The target is a putative endonuclease from bacteria.

Target sequence: MEKYYVYLLVSLMDNSWYIGYTSNLDERIIQHNSGRTITTSKKMPWEILYYEVSFTKQDAIAREKYLKSGMGRRYLKNRLKNQLDF

Starting antibody Fv, with heavy (HC) and light (LC) chains each numbered sequentially: VH: EVQLVESGGGLVQPGKSLKLSCEASGFTLSSYGMHWVRQAPGRGLESVAYILRYGGYEKYADAVKGRFTVSRDNAKNLLFLQMNILKSEDTAMYYCARGIRYFDYWGQGTMVTVSS VL: DIQMTQSPSSLPASLGDRVTINCQASQDIGRGVNWYQQKPGKAPKLLIYYANNLADGVPSRFSGSGSGRDSSFTISSLESEDIGSYYCQQSNRLPFTFGPGTKLEIK

Predicted complex (target, then binder):
């Protein structure tokens, strides 16, 4: 069964967020930290804070869209409040 | 039980190289970021190098940049610090520590003495 | 880089005393302060993370607080085994720097 990851990264430079999805989480995080991804290269390094797994691509895409929204951001802040105390 | 055991320290002459090892047990090394932290005799703690849990990003203190390299062998649960062009200022106890933002487990350290 | 300072640098105290060590950051670090104990001849040990969370197995006589630039660490009743050096460390932004340490001694 193929897995699709919707993930949240935090910049260790300034604590900004990046949300994406991928079928291979480990490779994608390495790519973000290699400087080859334009949107994330300026704020390397990134650490993963959270991910969800979907078993369809369509559900992962829909979830990514939600988590990027203002409501999704509020949901993540509440869910991760203890982890964000850094 | 989480354990970290450093080895490879010793007495070396300036300009020489030394490779430290840290053997991890009780956890999966690839799931954690790792630090090397040193402490000169009678002095405080100084972060030297770290490596993210996914690899591909390593960072060094300015004092060791270009001379030290951190690496890991996840299959063997080993963390390494290759120290080249050693200076007397590198004399310290070297600890490996688990974590990125805070360090929840530390080894007991291995002593490196750089002296003629 | 965020510089960390500690006060006092040396702290003589008697058994049973309430002991407080302060730490200041050069920039706002929120709750991103951690505290380590280093007993003589031993490796550092995490006591407190993210201002006020006790690490596993740490006695409840240890506590922490802090927000913004100012943080403190308290031992409610000093025991002989608490002798050693105490370090704060900020975890908010790279590099994650240590304070210079506070040496706690029995007078």
């Amino acid at each position: 069964m193929e897995k699709y990851y919707v993930y949240l990264l935090v910049s260790l430079m300034d604590n900004s967020w990046y949300i994406g999805y991928t079928s291979n989480l480990d490779e994608r995080i390495i790519q973000h930290n290699s400087g080859r991804t334009i949107t994330t290269s300026k704020k390397m390094p990134w650490e993963i804070l959270y991910y969800e797994v979907s078993f369809t691509k369509q559900d992962a895409i829909a979830r990514e869209k939600y988590l990027k929204s203002g409501m999704g951001r509020r949901y993540l802040k509440n869910r991760l409040k203890n982890q964000l105390d850094f | 039980e989480v354990q970290l055991v450093e080895s490879g320290g010793g007495l070396v002459q300036p300009g020489k190289s030394l490779k430290l090892s840290c053997e991890a047990s009780g956890f999966t090394l690839s799931s954690y970021g790792m630090h090397w932290v040193r402490q000169a005799p009678g002095r405080g703690l100084e972060s030297v190098a770290y490596i993210l849990r996914y690899g591909g990003y390593e960072k060094y203190a300015d004092a060791v940049k270009g001379r030290f390299t951190v690496s890991r062998d996840n299959a063997k649960n080993l963390l390494f610090l290759q120290m080249n062009i050693l200076k007397s200022e590198d004399t310290a106890m070297y600890y490996c520590a688990r974590g990125i933002r805070y360090f929840d487990y530390w080894g007991q350290g291995t002593m490196v003495t750089v002296s003629s | 880089d965020i510089q960390m300072t500690q006060s006092p640098s040396s702290l003589p105290a008697s058994l049973g005393d309430r002991v407080t060590i302060n730490c200041q950051a050069s920039q706002d670090i929120g709750r991103g302060v951690n505290w380590y104990q280093q007993k003589p001849g031993k490796a550092p040990k995490l006591l407190i993370y993210y201002a006020n969370n006790l690490a596993d197995g740490v006695p409840s006589r240890f506590s922490g607080s802090g927000s913004g630039r100012d943080s403190s660490f308290t031992i409610s009743s000093l025991e002989s085994e608490d002798i050693g050096s105490y370090y704060c460390q900020q975890s908010n932004r790279l590099p994650f720097t240590f304070g210079p340490g506070t040496k706690l001694e029995i007078k």

All structures and binding effects here are computed predictions, not experimental measurements.

Step 1 is HC R101N, which our calculations indicate strongly disfavors complex formation. In the parent, Arg101 of CDR-H3 hydrogen-bonds to target Asn15 and lies against target Phe86. The variant cannot be placed reliably on the target. Asparagine can still form hydrogen bonds, so the missing ingredient is probably arginine's reach or charge.

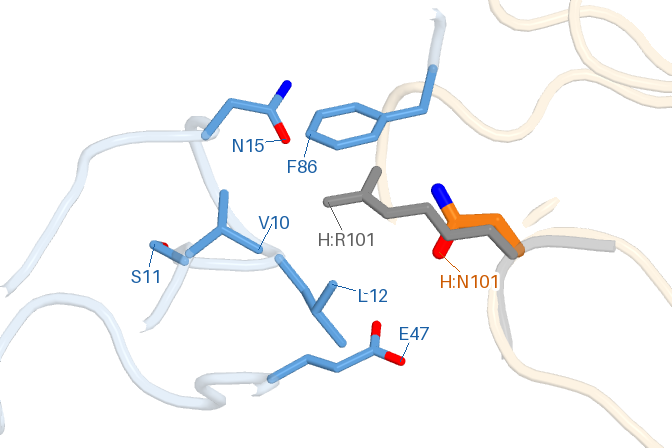
HC R101N laid onto the parent's pose near target Asn15 and Phe86, with the old side chain gray, the new one orange and target residues blue. The close-ups each come from a single predicted structure, whose polar contacts are dashed; some don't hold up in repeat predictions, and the text doesn't count them.

Step 2 is LC N92A. Predicted verdict: an impaired binder. This CDR-L3 residue keeps its main-chain hydrogen bond to target Asn15, but alanine cannot replace the side-chain bond to the backbone of target Phe86. That lost bond is the likely cost.

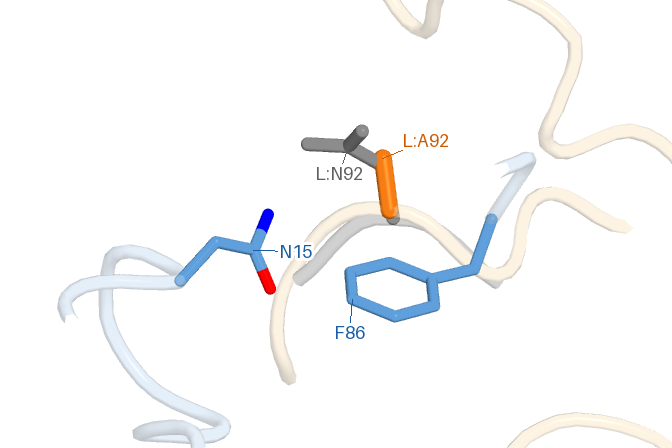
LC N92A beside target Asn15 and Phe86.

For step 3, consider HC Y57S + LC R93K + LC L94R. Predicted affinity falls far below the parent's, and no dependable pose emerges. In the parent, HC Tyr57 covers target Met44 and Pro45, while LC Arg93 only grazes the target. LC Leu94 rests on target Leu12 and Pro45 and shares a backbone hydrogen bond with Leu12. Removing a ring and adding a charge both seem ill suited to this hydrophobic patch, though their effects cannot be separated.

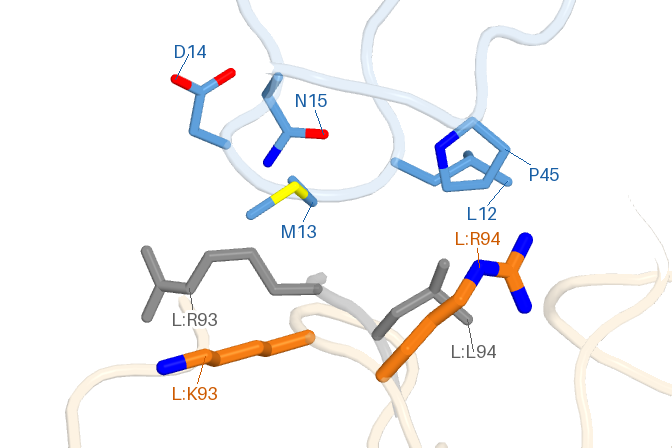
LC L94R and LC R93K laid onto the parent's pose near target Leu12, Met13 and Pro45.

The thing to know about step 4, HC Y54I + HC R101F, is that it greatly weakens the modelled interaction. The parent's Tyr54, in CDR-H2, lies across target helix residues Asp26, Ile29 and Ile30. Isoleucine offers less surface there, and phenylalanine at HC 101 cannot hydrogen-bond to target Asn15. Either could contribute, and the resulting pose is too uncertain to inspect.

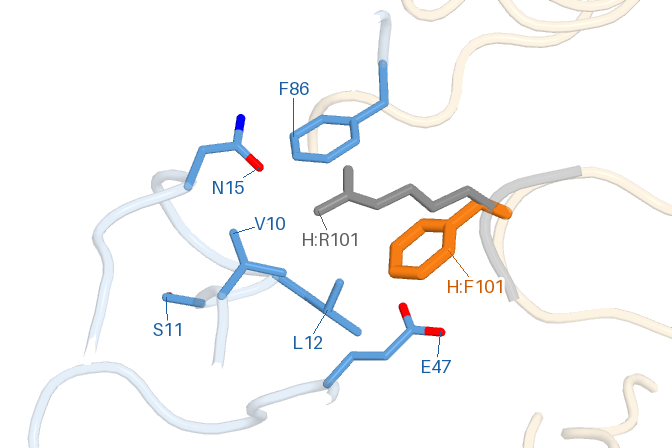
HC R101F laid onto the parent's pose near target Leu12, Asn15 and Phe86.

With HC G55R + LC I29M + LC Y50L in step 5, the binder is predicted to hold the target far less firmly. HC Gly55 has no consistent contact in the parent and LC Ile29 just brushes target Phe86, but LC Tyr50 in CDR-L2 sits against target Asp85 and Phe86. Losing that ring is a plausible cause, although the other substitutions could distort their loops. The variant has no trustworthy placement.

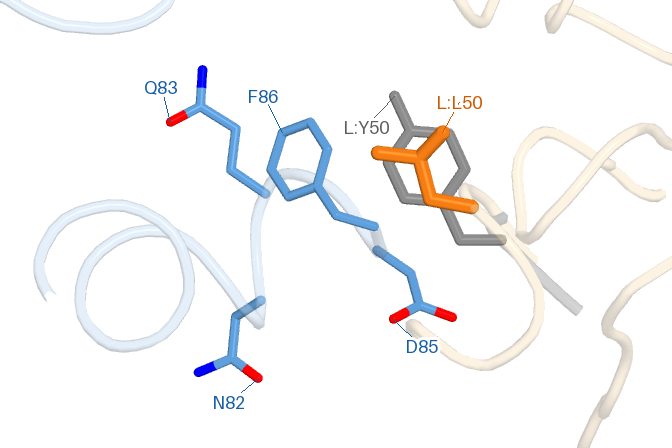
LC Y50L near target Asp85 and Phe86.

As long as it carries HC R53V + HC E58K, the step 6 binder is expected to track the parent closely. The salt bridge from HC Arg53 to target Glu47 disappears, and HC 58 stays clear of the target. Meanwhile HC Leu52 settles against target Pro45, and HC Ile100 against target Leu12. Either the bridge is worth little or this packing offsets it. The starting design remains the parent.

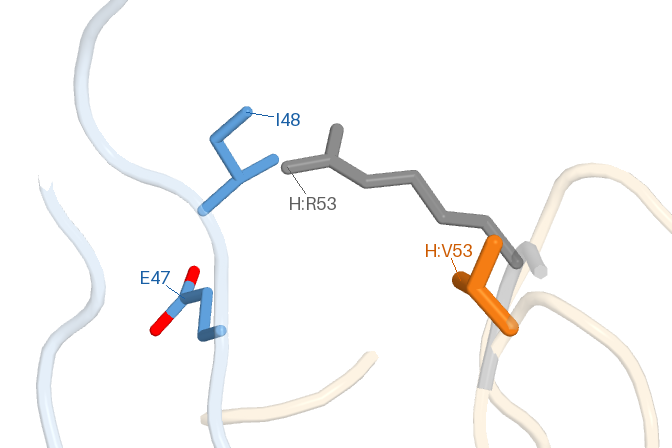
HC R53V near target Glu47 and Ile48.

Step 7 is HC R101F + LC F96Y, which our calculations indicate heavily disfavors the complex. No reliable pose is found. HC 101 again gives up its hydrogen bond to target Asn15, while LC 96, in faint contact with target Leu12, gains a hydroxyl. The result fits a need for HC Arg101 without isolating it.

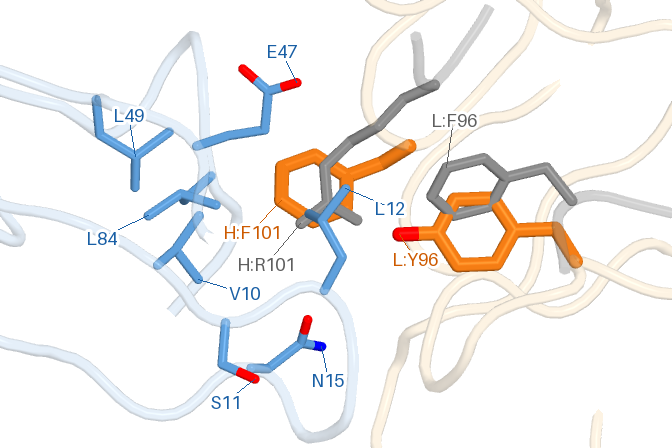
HC R101F and LC F96Y near target Leu12, Asn15 and Glu47.

Step 8 is LC L94F. Predicted verdict: a severely impaired binder. The parent's leucine fits against target Leu12 and Pro45, whereas the variant has no convincing pose. Phenylalanine is also hydrophobic, so shape is the likely problem: a rigid ring may crowd the site and disrupt the backbone hydrogen bond to Leu12.

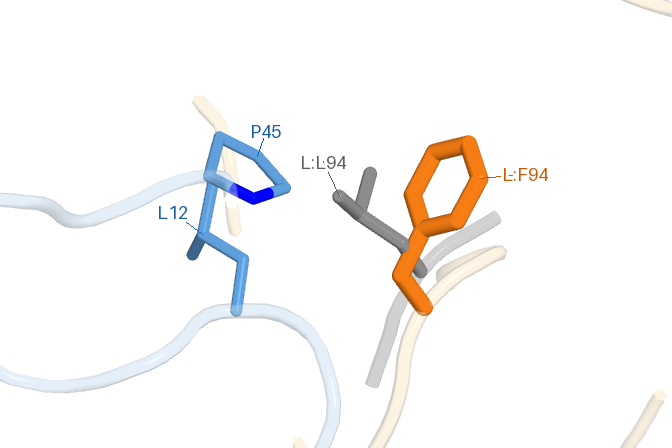
LC L94F beside target Leu12 and Pro45.

For step 9, consider LC G32T + LC F96L. Computed affinity drops sharply, and the binder's position becomes uncertain. The parent's LC Gly32 only skims target Asp85 and Phe86, as LC Phe96 does target Leu12. Such light contacts do not explain the drop, though threonine may need room that glycine leaves free.

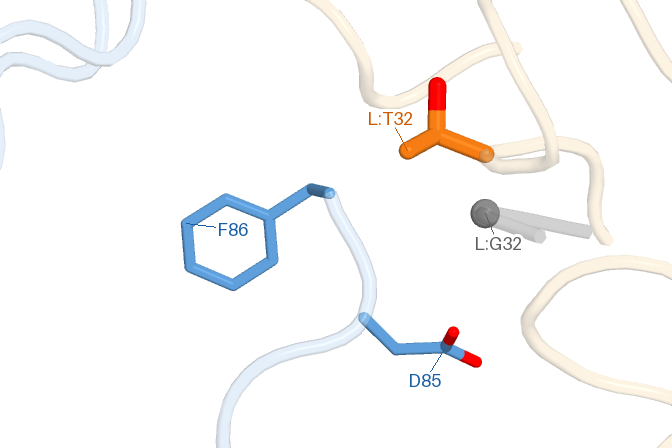
LC G32T near target Asp85 and Phe86.

The thing to know about step 10, HC L52I, is that it strengthens the predicted interaction. Leucine in this CDR-H2 position makes only glancing contact with target Leu12, Asn33, Pro45 and Trp46. Isoleucine presses against Asn33, and HC Tyr50 and HC Ile100 now both meet target Leu12. Moving the branch closer to the backbone appears to seat the surrounding residues better. This variant becomes the parent.

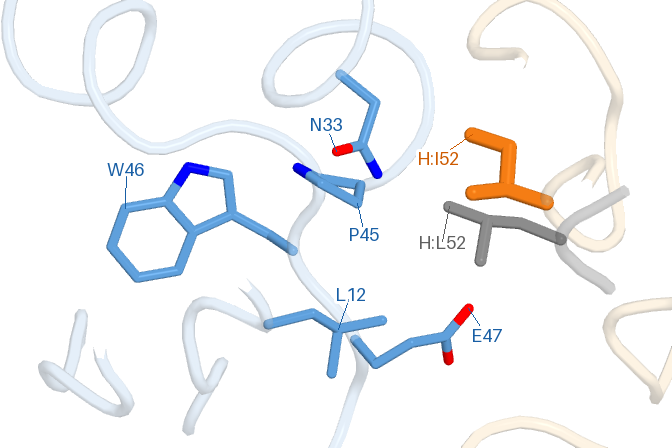
HC L52I among target Leu12, Asn33 and Pro45.

With HC G56N + LC R31K in step 11, the binder is modelled to hold the target more firmly. HC Gly56 scarcely reaches target Asn33, whereas asparagine lies against it and hydrogen-bonds to the backbone of target Ile30. In CDR-L1, Lys31 keeps arginine's contact with target Asp85 but lacks its salt bridge in this model. The new bond to the helix is the likelier source of the gain, though neither substitution is tested alone. Both are carried forward.

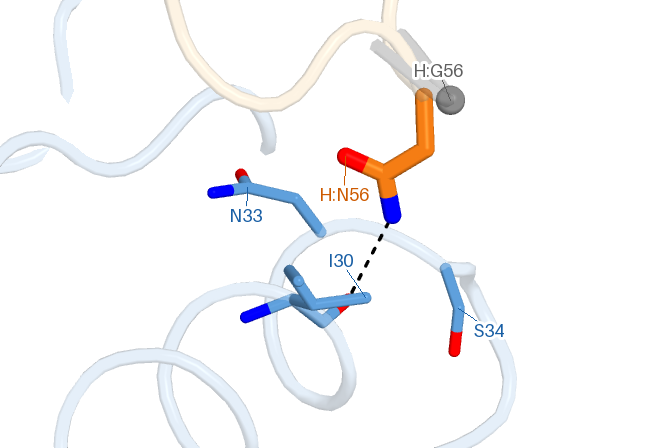
HC G56N beside target Ile30, Asn33 and Ser34.

As long as it carries HC Y50W + HC R53M, the step 12 binder is expected to underperform the parent. Tryptophan keeps the contact with target Leu12 and adds Pro45, but loses tyrosine's hydrogen bond to target Glu47. Methionine gives up the salt bridge that HC Arg53 now makes with target Asp26. HC Ile52, Tyr54 and Asn56 each lose a contact with the helix. New interactions, including a bridge from HC Arg101 to target Glu47, apparently do not compensate.

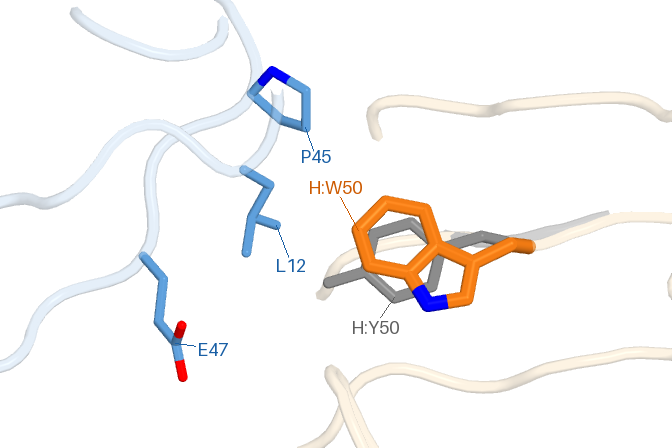
HC Y50W near target Leu12, Pro45 and Glu47.

Step 13 is HC I52V + HC R101P, which our calculations indicate is very unfavorable for complex formation. Valine shortens a side chain that touches target Asn33 and Pro45. Proline removes arginine's bond to target Asn15 and may constrain CDR-H3. With no credible pose the effects cannot be untangled, but the pattern at HC 101 holds.

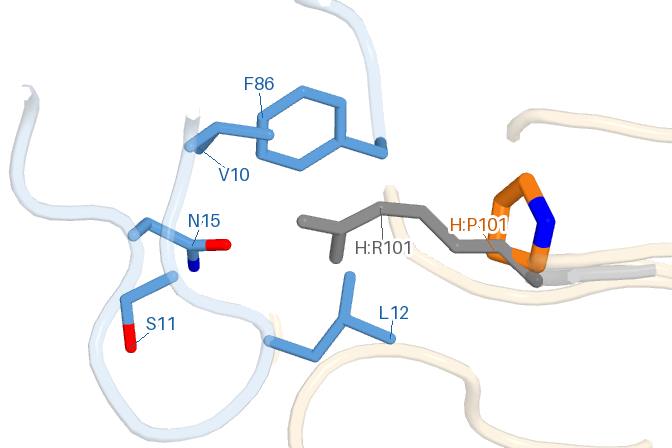
HC R101P laid onto the parent's pose near target Asn15 and Phe86.

Step 14 is HC Y54V. Predicted verdict: a poorer binder. Valine still touches target Ile29 and Ile30, but loses tyrosine's packing and hydrogen bond with target Asp26. HC Asn56 also lets go of the target Ile30 backbone, while LC Asn92 gains a bond to target Asn15. Hydrophobic contact alone seems insufficient on this helix.

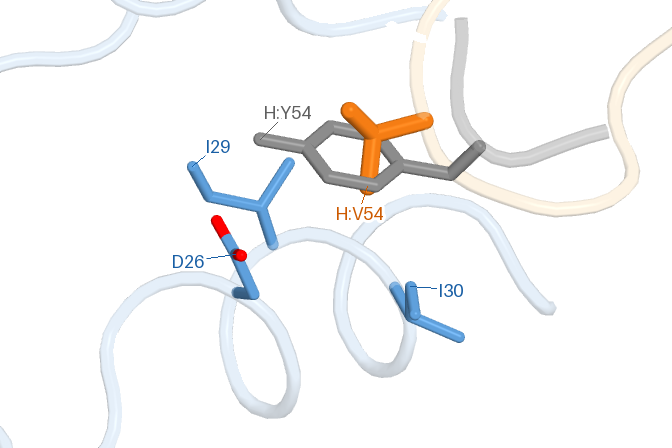
HC Y54V beside target Asp26, Ile29 and Ile30.

For step 15, consider HC I100T + LC N92R + LC R93L. Predicted affinity rises relative to the parent. HC Thr100 touches target Leu12 and Glu47 as isoleucine does, and LC Arg92 preserves the hydrogen bonds to target Asn15 and the Phe86 backbone. LC Leu93 turns a marginal contact into packing against target Asp14. That packing may help, as may moving the positive charge toward the target's C-terminal end. All three substitutions enter the parent.

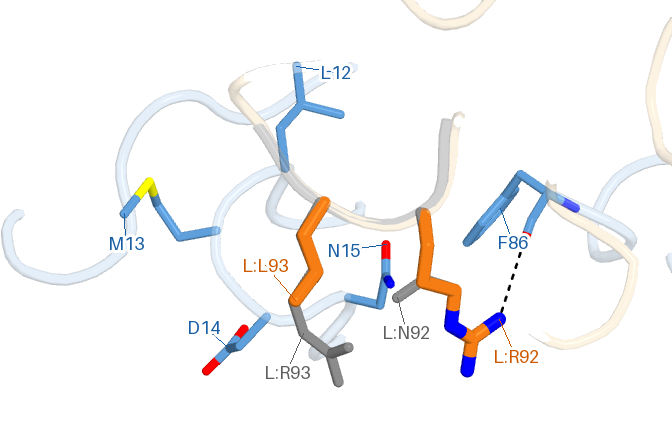
LC R93L and LC N92R near target Asp14, Asn15 and Phe86.

The thing to know about step 16, the reversion HC T100I, is that it leaves the computed interaction essentially unchanged. Both β-branched side chains sit against target Leu12 and Glu47. The preceding gain therefore probably comes from the LC pair. The parent keeps threonine.

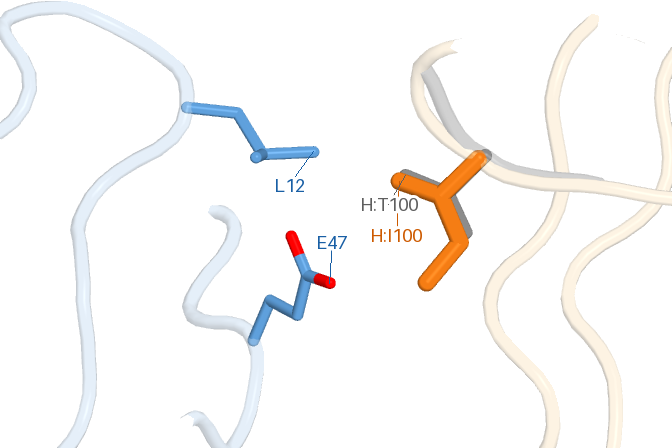
HC T100I beside target Leu12 and Glu47.

With HC I52P in step 17, the binder is predicted to hold the target less firmly. The contact at this position shifts from target Asn33 to Pro45. HC Tyr54 loses its hydrogen bond to target Asp26, and HC Asn56 its bond to the target Ile30 backbone. Proline probably reshapes CDR-H2, at a cost not recovered by a main-chain bond from HC Tyr54 to target Asn33 or by HC Lys59 reaching target Met13 and Pro45.

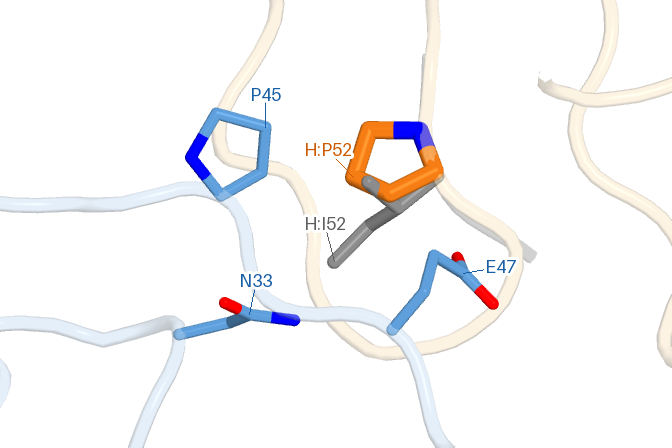
HC I52P near target Asn33, Pro45 and Glu47.

As long as it carries HC Y54W + LC F96L, the step 18 binder is expected to trail the parent. Tryptophan still hydrogen-bonds to target Asp26 and covers Ile29 and Ile30, but trades packing against Asp26 for Glu47, which HC Arg53 also bridges. LC Leu96 loses phenylalanine's contact with target Leu12, and the backbone bond between LC Leu94 and target Leu12 goes too. A looser hold on Leu12 may explain the decline, although the tryptophan could share responsibility.

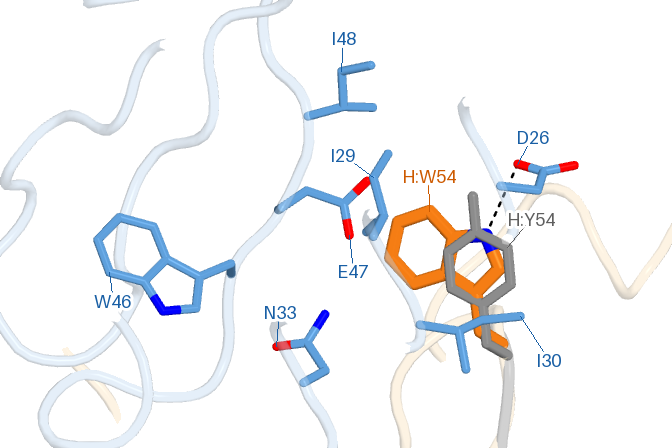
HC Y54W near target Asp26, Ile29, Ile30 and Glu47.

The best design overall comes from step 15 and carries HC L52I + HC G56N + HC I100T + LC R31K + LC N92R + LC R93L. It is predicted to bind far better than the starting design, with a confidently modelled interface.

Final sequence: VH: EVQLVESGGGLVQPGKSLKLSCEASGFTLSSYGMHWVRQAPGRGLESVAYIIRYGNYEKYADAVKGRFTVSRDNAKNLLFLQMNILKSEDTAMYYCARGTRYFDYWGQGTMVTVSS VL: DIQMTQSPSSLPASLGDRVTINCQASQDIGKGVNWYQQKPGKAPKLLIYYANNLADGVPSRFSGSGSGRDSSFTISSLESEDIGSYYCQQSRLLPFTFGPGTKLEIK

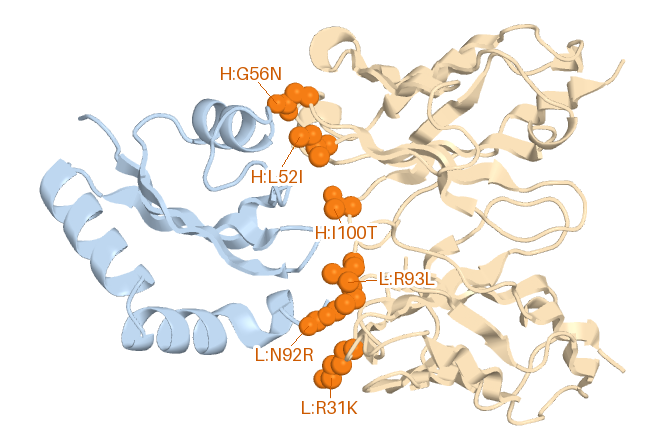
The final complex, with the target pale blue, the binder pale orange and side chains that differ from the start as orange spheres.

Against this target, the predictions favor closely fitted side chains around its Leu12 and Pro45: leucine at LC 94, supported by LC Phe96, HC Tyr50 and HC Tyr57. HC 100 accepts threonine or isoleucine. Along the target helix from Asp26 to Asn33, they favor β-branched isoleucine at HC 52, a ring that can hydrogen-bond at HC 54, as tyrosine does, and asparagine at HC 56.

Around target Asn15, Asp85 and Phe86, they favor arginine at HC 101 and a hydrogen-bond donor at LC 92, with LC Leu93 against target Asp14. In the final model, LC Tyr50 and LC Lys31 flank target Asp85, and the lysine does form a salt bridge. Several of these preferences rest only on combined substitutions.

The predictions argue most strongly against replacing HC Arg101 or putting a bulky ring at LC 94. They also disfavor alanine at LC 92, proline at HC 52 and valine at HC 54.